The target is a GNAT-family acetyltransferase from Streptococcus, possibly one domain of the full protein. Its site consists of an exposed β-strand and a neighbouring helix, with a largely hydrophobic surface between them. The binder is a 64-residue minibinder. All structures here are computer-generated models, and every effect on binding is predicted from them, not measured.

Target sequence: MTRVELPERIETERLILRVRTVADAKDIHAYASRPEVSYPAGFPPVKTLEDEIYYLEHILPERNQKENLPAGYGIVVKGTDKIVGSVDFNHRHEDDVLEIGYILHPDYWGRGYVPEAARALIDLTFKEVGLHKIELSCFGYNIQSQ

Starting binder sequence: SEEEEKLRKELREKNLKRMYKWAEDQTRALKDAGYKVTASYEQLSDDPDNEEFRATVSIEPIEQ

This is the structural model for those sequences.
């Protein structure tokens, strides 16, 4: 895939999707450290705030530079200034197929925010990137054994 | 103990139910938005102490 530039900020009815920076680390860690958030999204809980800071300082910028798409966006509910979730582009090896991952702070579940964000990104990426297929995944785990 | 096994079974059922419901909800919402949508399910681990499952919702445009 050829490198595609996507907007730094996307607005939906109730949400702002924007780039994540180190300033967001505390708010992100507040939900990414929780097993009920991380395991359905396919990753182990982020242990420390320092681990989240490291990701935002080093790993996320490298992904933004190496990938033919930005790594993804933080989710902000309009009227607040806090990231409460994220949508990430998990590039796949197959041509023209993009996997999108997402997570959301538990206090914001059940309000239709993830589908709202997903639809905006699906529309944008089909239009601007020329994908044939997008995949969304959710994992089911036996939490007690972990 | 018998109480621990009951709780574990209930949590397993709850987590799997959430995954299936999620896939069903995404599929319905995205079909209504005009996309060609299929759902698939995969068992990633059958270890009785660490069962793992994945639901995948695949989306294609209807026409291009």

In the starting design, the binder's second strand pairs with the target strand through backbone hydrogen bonds from Ile134 to Asn142. The binder's helix lies alongside, while its Leu30, Tyr35 and Ile59 gather around target Ile122. Each variant is compared with the baseline, the best design up to that point. Residues numbered above 64 are the target's, and the rest are the binder's unless stated otherwise.

The first variant combines N50Q, E51K, F53H and A55F in the pairing strand. Asn50 grazes Ser145, while the backbones of Glu51, Phe53 and Ala55 bond to Asn142, Gly140 and Cys138. Predicted binding is reduced. His53 and Phe55 keep their backbone bonds, but Lys51 gives up its own to lie against target Gly42, Phe139 and Tyr141, and Asn15 loses its bond to Tyr141. Loosening at this end of the strand may be responsible.

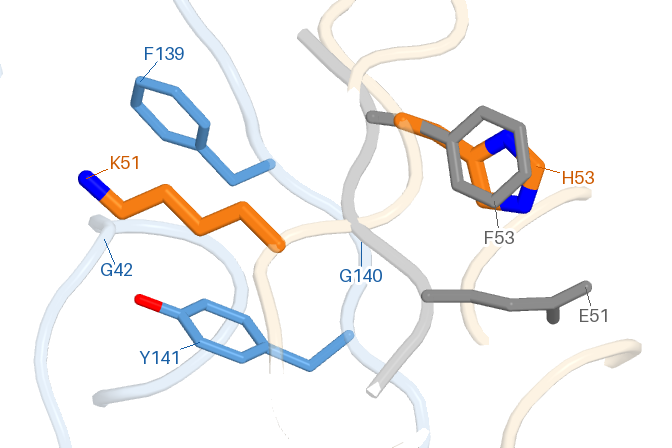
E51K and F53H near target Gly42, Phe139, Gly140 and Tyr141, with old side chains in gray, new ones in orange and target residues in blue. Throughout, dashed lines are the polar contacts of just the one model drawn; the text follows the consensus of the predictions, so the two can differ.

R8T, E51D, F53Y and R54A again change the residues paired with Asn142 and Gly140, along with Arg8, which rests on Gln144, and Arg54, which covers Ser137 and Phe139. Predicted affinity is about the same. Thr8 leaves the target and Asp51 only brushes it, but Tyr53 stays paired, Ala54 still meets Phe139, and Asp49 gains a backbone bond to Asn142. Neither arginine appears essential.

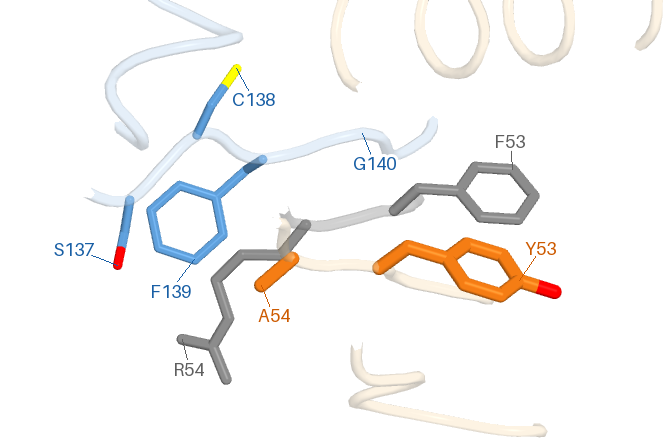
F53Y and R54A beside target Ser137 to Gly140.

The next variant carries N15L, Q26Y, L44Q and I59L. In the baseline, Asn15 bonds to the Tyr141 backbone, Gln26 skims Pro115, Leu44 contacts Phe139, and Ile59 nestles among Ile122, Phe126, Ile134 and Leu136. The predicted effect is negative. Leu59 keeps the same neighbours, Leu15 meets Tyr141, and Tyr26 reaches Val114 and Pro115. However, polar Gln44 abandons Phe139 and Glu51 unpairs from Asn142, either of which could contribute to the loss.

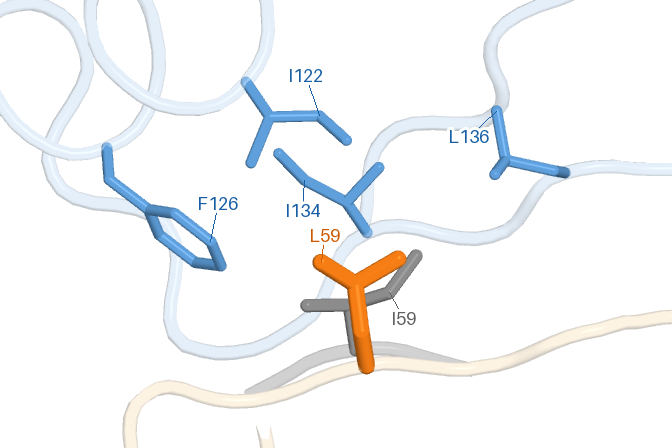
I59L among target Ile122, Phe126, Ile134 and Leu136.

E52Q and R54E alter strand side chains that lie over Tyr141 and over Ser137 and Phe139, respectively. Predicted binding is essentially unchanged. Both new residues keep those contacts, and Glu54 hydrogen-bonds to Ser137 while approaching the like charge of Glu99. The bond and the repulsion may offset each other.

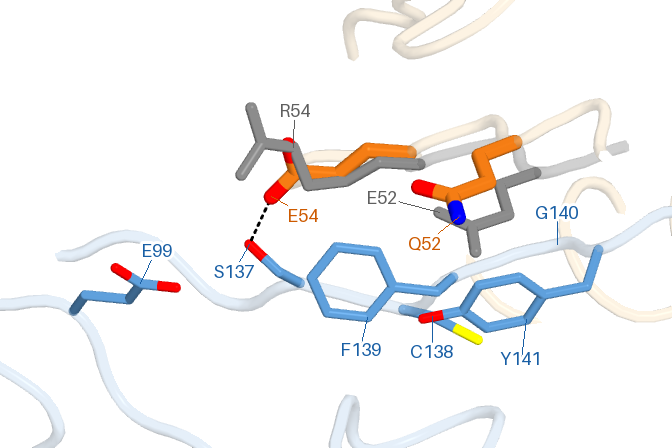
R54E and E52Q with target Glu99 and Ser137 to Tyr141.

With F53W and T56K, the residues replaced are Phe53, paired with Gly140, and Thr56, which touches Glu135. There is no appreciable predicted gain or loss. Trp53 preserves the backbone bond, and Lys56 forms a salt bridge with Glu135. Such surface charge pairs often add little, since both partners are already well solvated by water.

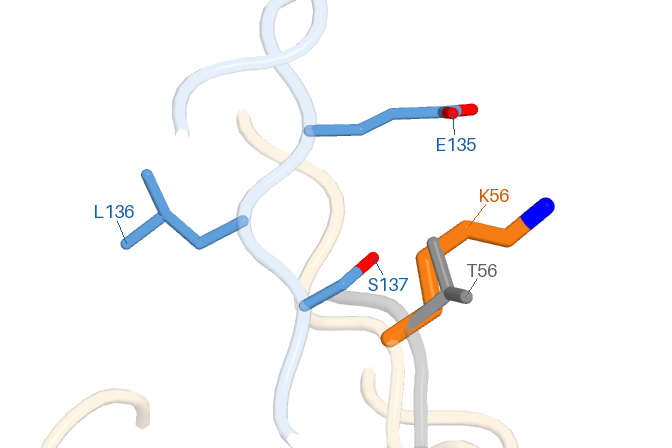
T56K opposite target Glu135, Leu136 and Ser137.

D49S, E52K, R54L and I59G together affect a loop residue near Ser145, the side chains over Tyr141 and Phe139, and the isoleucine in the hydrophobic patch. The predicted loss is large. The binder can no longer be placed reliably, so its new contacts are unknown. I59G is a plausible cause, though not an isolated one, because glycine both removes a nonpolar side chain and tends to destabilize a strand.

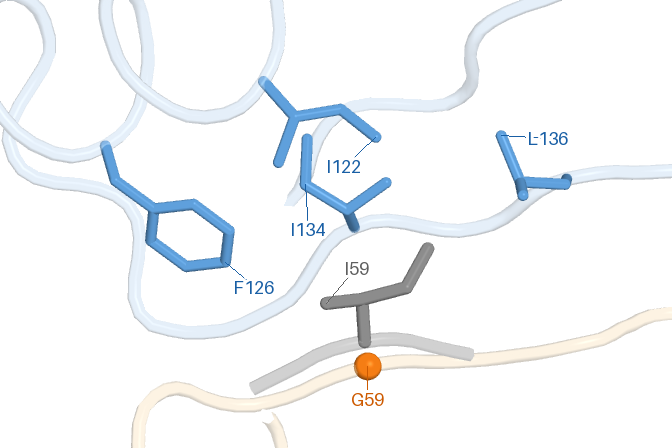
The site of I59G, with target Ile122, Phe126, Ile134 and Leu136.

L30M is a single substitution at a helix position in contact with Ile122. Predicted affinity stays level. Methionine spreads across Pro115, Ala118, Arg119 and Ile122, while Ile59 loses its side-chain contact with Ile134. The longer residue may redistribute the packing without improving it.

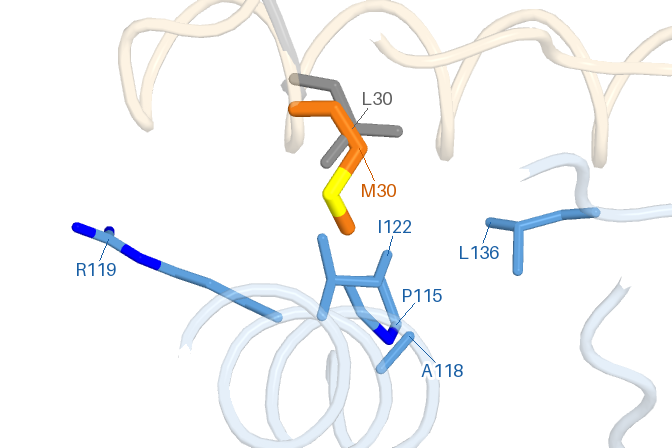
L30M near target Pro115, Ala118, Arg119, Ile122 and Leu136.

N15I replaces the helix asparagine that bonds to the Tyr141 backbone and touches Ile143. The predicted effect is positive, and this variant becomes the baseline. Ile15 settles against Gly140 and Asn142, Arg8 and Glu51 gain hydrogen bonds to Asn142, and Asp49 pairs with the Gln144 backbone. Glycine leaves room for a branched side chain, whose fit probably helps seat the end of the target strand. Hydrophobicity alone may not suffice, since leucine met Tyr141 instead in the earlier combination.

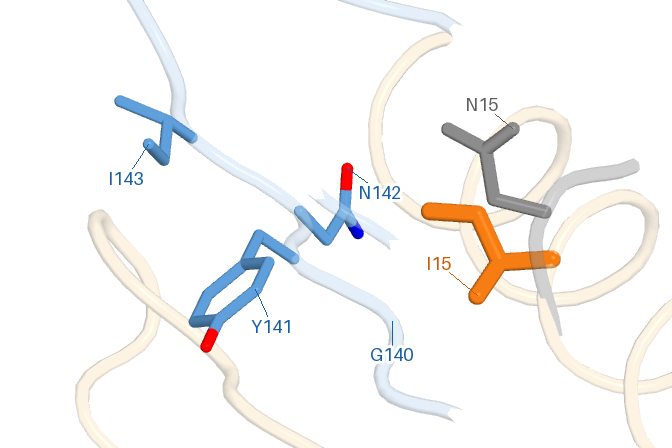
N15I beside target Gly140 to Ile143.

Another variant joins E4D, L44M, E52I and V57F. Glu4 has no stable target contact, Leu44 and Glu52 touch Phe139 and Tyr141, and Val57 pairs with Leu136. Predicted affinity is much lower. Ile52 retains its contact and Phe57 adds packing against Leu136, but Met44 loses Phe139. The bulky ring may crowd the space between the binder's strand and helix, although the contacts alone do not explain so large a drop.

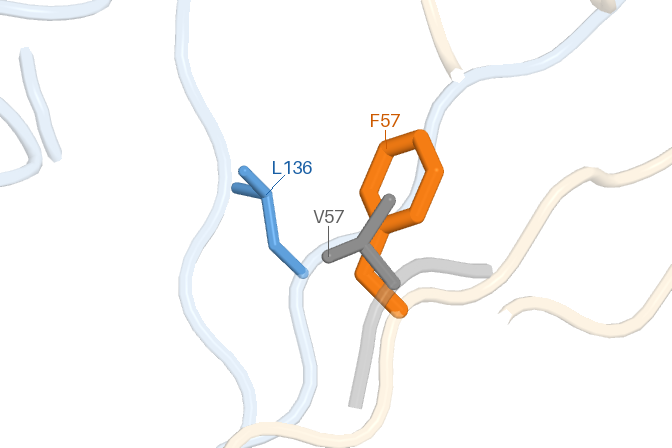
V57F next to target Leu136.

M19L and A33G change a methionine lying across Cys138, Phe139 and Gly140, and a loop alanine touching Arg119. Predicted binding is improved, and both substitutions enter the baseline. Leu19 keeps Cys138 and Phe139, and as Gly33 draws away from Arg119, the Asp32 backbone bonds to that arginine. A less flexible side chain at 19 or a more accommodating loop could each account for the gain.

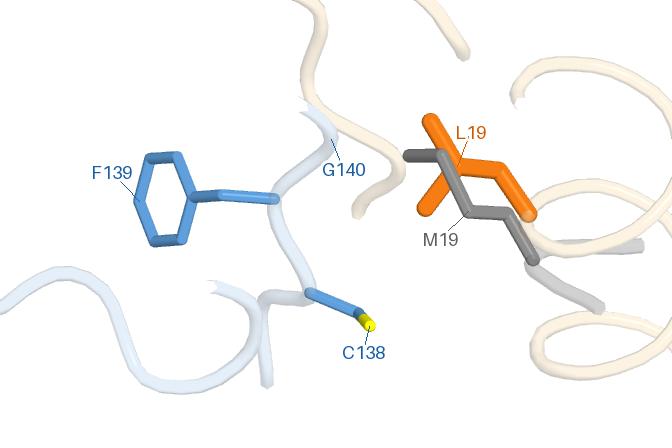
M19L against target Cys138, Phe139 and Gly140.

E52Q, now on its own, neutralizes the glutamate lying on Tyr141. The predicted effect is negligible. Glutamine makes the same contact, suggesting that the charge matters little here.

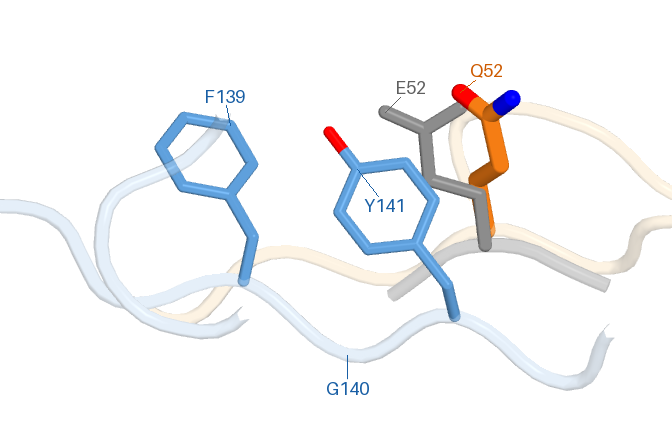
E52Q near target Phe139, Gly140 and Tyr141.

L30M returns in a baseline where Leu30 only lightly contacts Pro115, Arg119, Ile122 and Leu136. Predicted binding is again unchanged. Met30 engages Ala118, Arg119 and Ile122, but the bond from Asp32 to Arg119 and the packing of Ile59 against Ile134 disappear. As before, the gains seem to be paid for nearby.

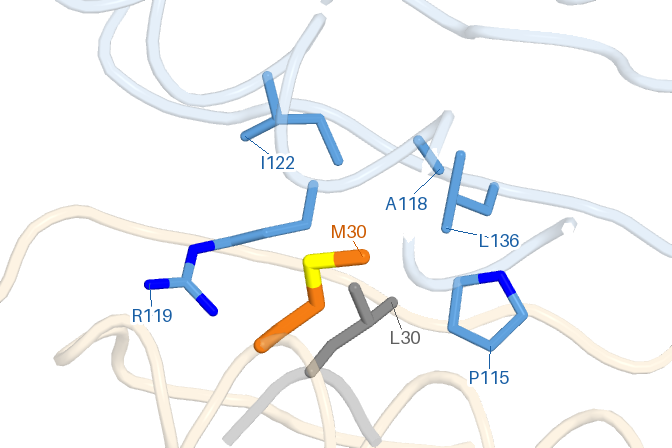
L30M with target Pro115, Ala118, Arg119, Ile122 and Leu136.

R8M is paired with E52Q, replacing an arginine that has a backbone hydrogen bond with Asn142 and the glutamate on Tyr141. Predicted affinity holds steady. Both interactions survive, and Met8 also leans on Asn142. A bond involving the backbone presumably has little need of the arginine's charge.

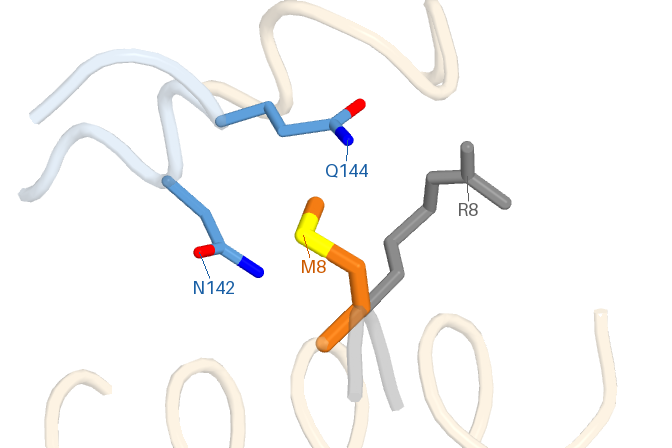
R8M near target Asn142 and Gln144.

L7A, Q26L, A29Q and N50M come next. Leu7 makes no lasting target contact, Gln26 grazes Tyr102 and Pro115, Ala29 touches Pro115 and has a backbone bond with Arg119, and Asn50 skims Tyr141 to Ile143. The result is a predicted gain, and the baseline takes up all four. Leu26 now contacts Leu136, Met50 contacts Ile143, and Gln29 keeps the alanine's interactions, although the Asp32 bond and Ile59's contact with Leu136 are lost. Exchanging loosely engaged amides for nonpolar side chains beside nonpolar target residues is the likely benefit, but no substitution is isolated.

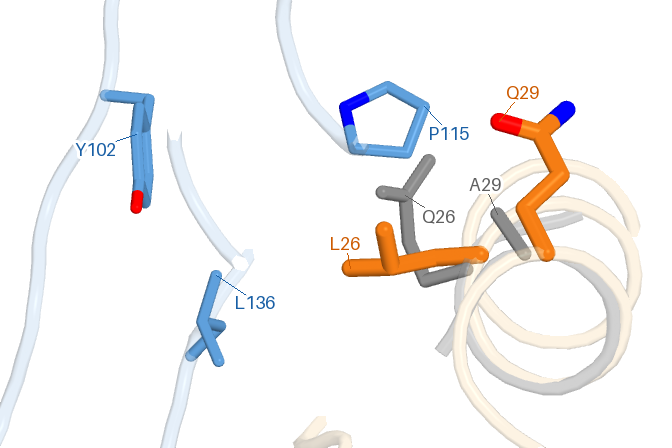
A29Q and Q26L with target Tyr102, Pro115 and Leu136.

R8Q and W22E replace the arginine bonded to Asn142 and the tryptophan spanning Leu136, Ser137 and Cys138. The predicted effect is strongly negative. The binder shifts, with Glu22 turning to Tyr102 and Val114, Gln8 leaving the target, and Leu11 and Ile15 moving to target Glu36 and Pro40. Because position 8 accepted threonine and methionine, the likelier cause is putting a small charged group where a broad aromatic ring covered the strand.

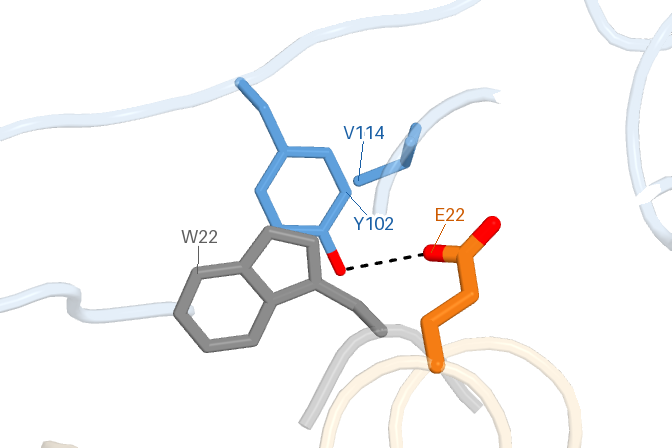
W22E with target Tyr102 and Val114, the old binder superposed on the new pose.

E4M changes a residue near the start of the helix that just reaches Gln144. Predicted binding is unaffected. Methionine is equally peripheral, and probably has too little surface to bury.

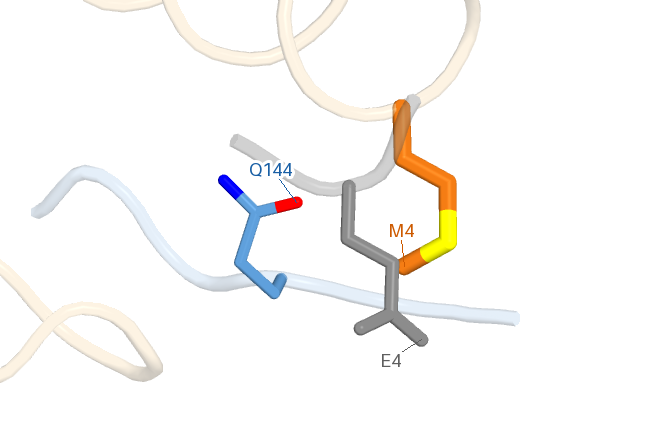
E4M near target Gln144.

L19F puts an aromatic ring in place of the leucine on Cys138 and Phe139. Predicted affinity is lower. Phe19 moves toward Ser137 and Cys138, Ile15 loses Gly140, and Arg8 and Leu11 both release Asn142. The ring appears too large for this space and may displace the helix, with new contacts to Tyr141 and Trp109 failing to compensate.

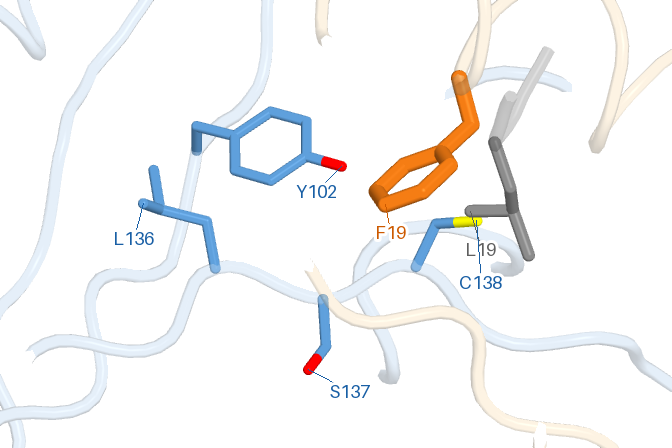
L19F with target Tyr102 and Leu136 to Cys138, the old binder superposed on the new pose.

L19M, Q29A and M50N restore starting residues at positions that touch Cys138 and Phe139, Pro115 and Arg119, and Ile143, respectively, while L30Y replaces the leucine against Pro115 and Ile122. Predicted binding is sharply reduced. Tyr30 bonds to the Pro115 backbone and Met19 regains Gly140, but Ala29 and Asn50 make only glancing contacts, Leu26 loses Leu136, and Ile59 loses Ile134. The reversions may surrender earlier gains and the tyrosine may crowd the patch, but their shares cannot be separated.

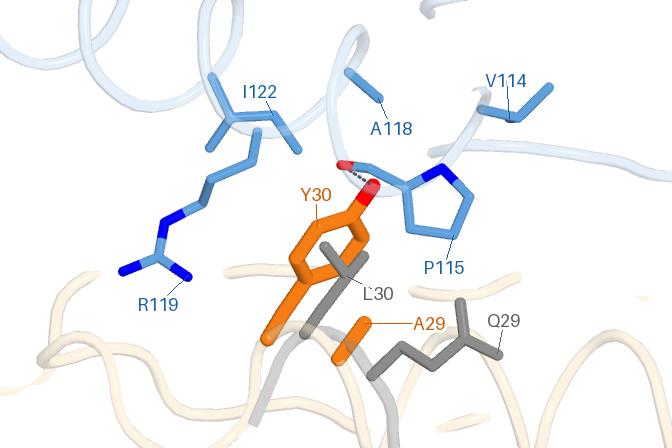
L30Y and Q29A near target Val114, Pro115, Ala118, Arg119 and Ile122.

The best design overall carries L7A, N15I, M19L, Q26L, A29Q, A33G and N50M. Its predicted affinity is much higher than that of the starting design, and its interface is modelled with confidence.

Final binder sequence: SEEEEKARKELREKILKRLYKWAEDLTRQLKDGGYKVTASYEQLSDDPDMEEFRATVSIEPIEQ

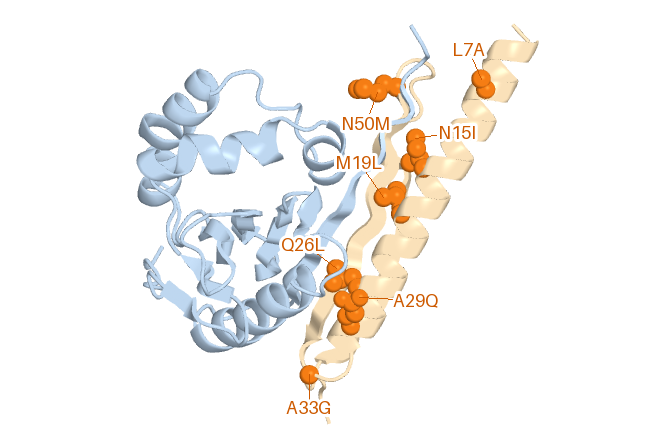
The final complex, with the target in pale blue, the binder in pale orange and side chains that differ from the start as orange spheres.

For this target, the predictions favor a binder that pairs with the exposed strand along its length, from Ile134 to Gln144, through the backbones of positions 49, 51, 53, 55, 57 and 59. Beside that pairing, they favor well-fitted nonpolar helix residues: isoleucine at 15 against Gly140, leucine at 19 against Cys138 and Phe139, and tryptophan at 22 over Leu136 to Cys138. Leu26 on Leu136 and Met50 on Ile143 belong to the same pattern, though their support comes from combined substitutions. The patch around Ile122 is best served by Ile59, leucine or methionine at 30, and Tyr35, which also bonds to Asp123 and is never varied. Leu44 seems worth keeping against Phe139, since both of its replacements lose that contact.

Changes of charge at 4, 8, 52, 54 and 56 can be tolerated but bring no predicted gain. The predictions argue against phenylalanine at 19 and, less directly, against a charge at 22, aromatic bulk at 30 or 57, glycine at 59, and changes that unpair the strand near Asn142. An added contact or hydrogen bond is expected to help only if the surrounding packing and strand pairing remain largely in place.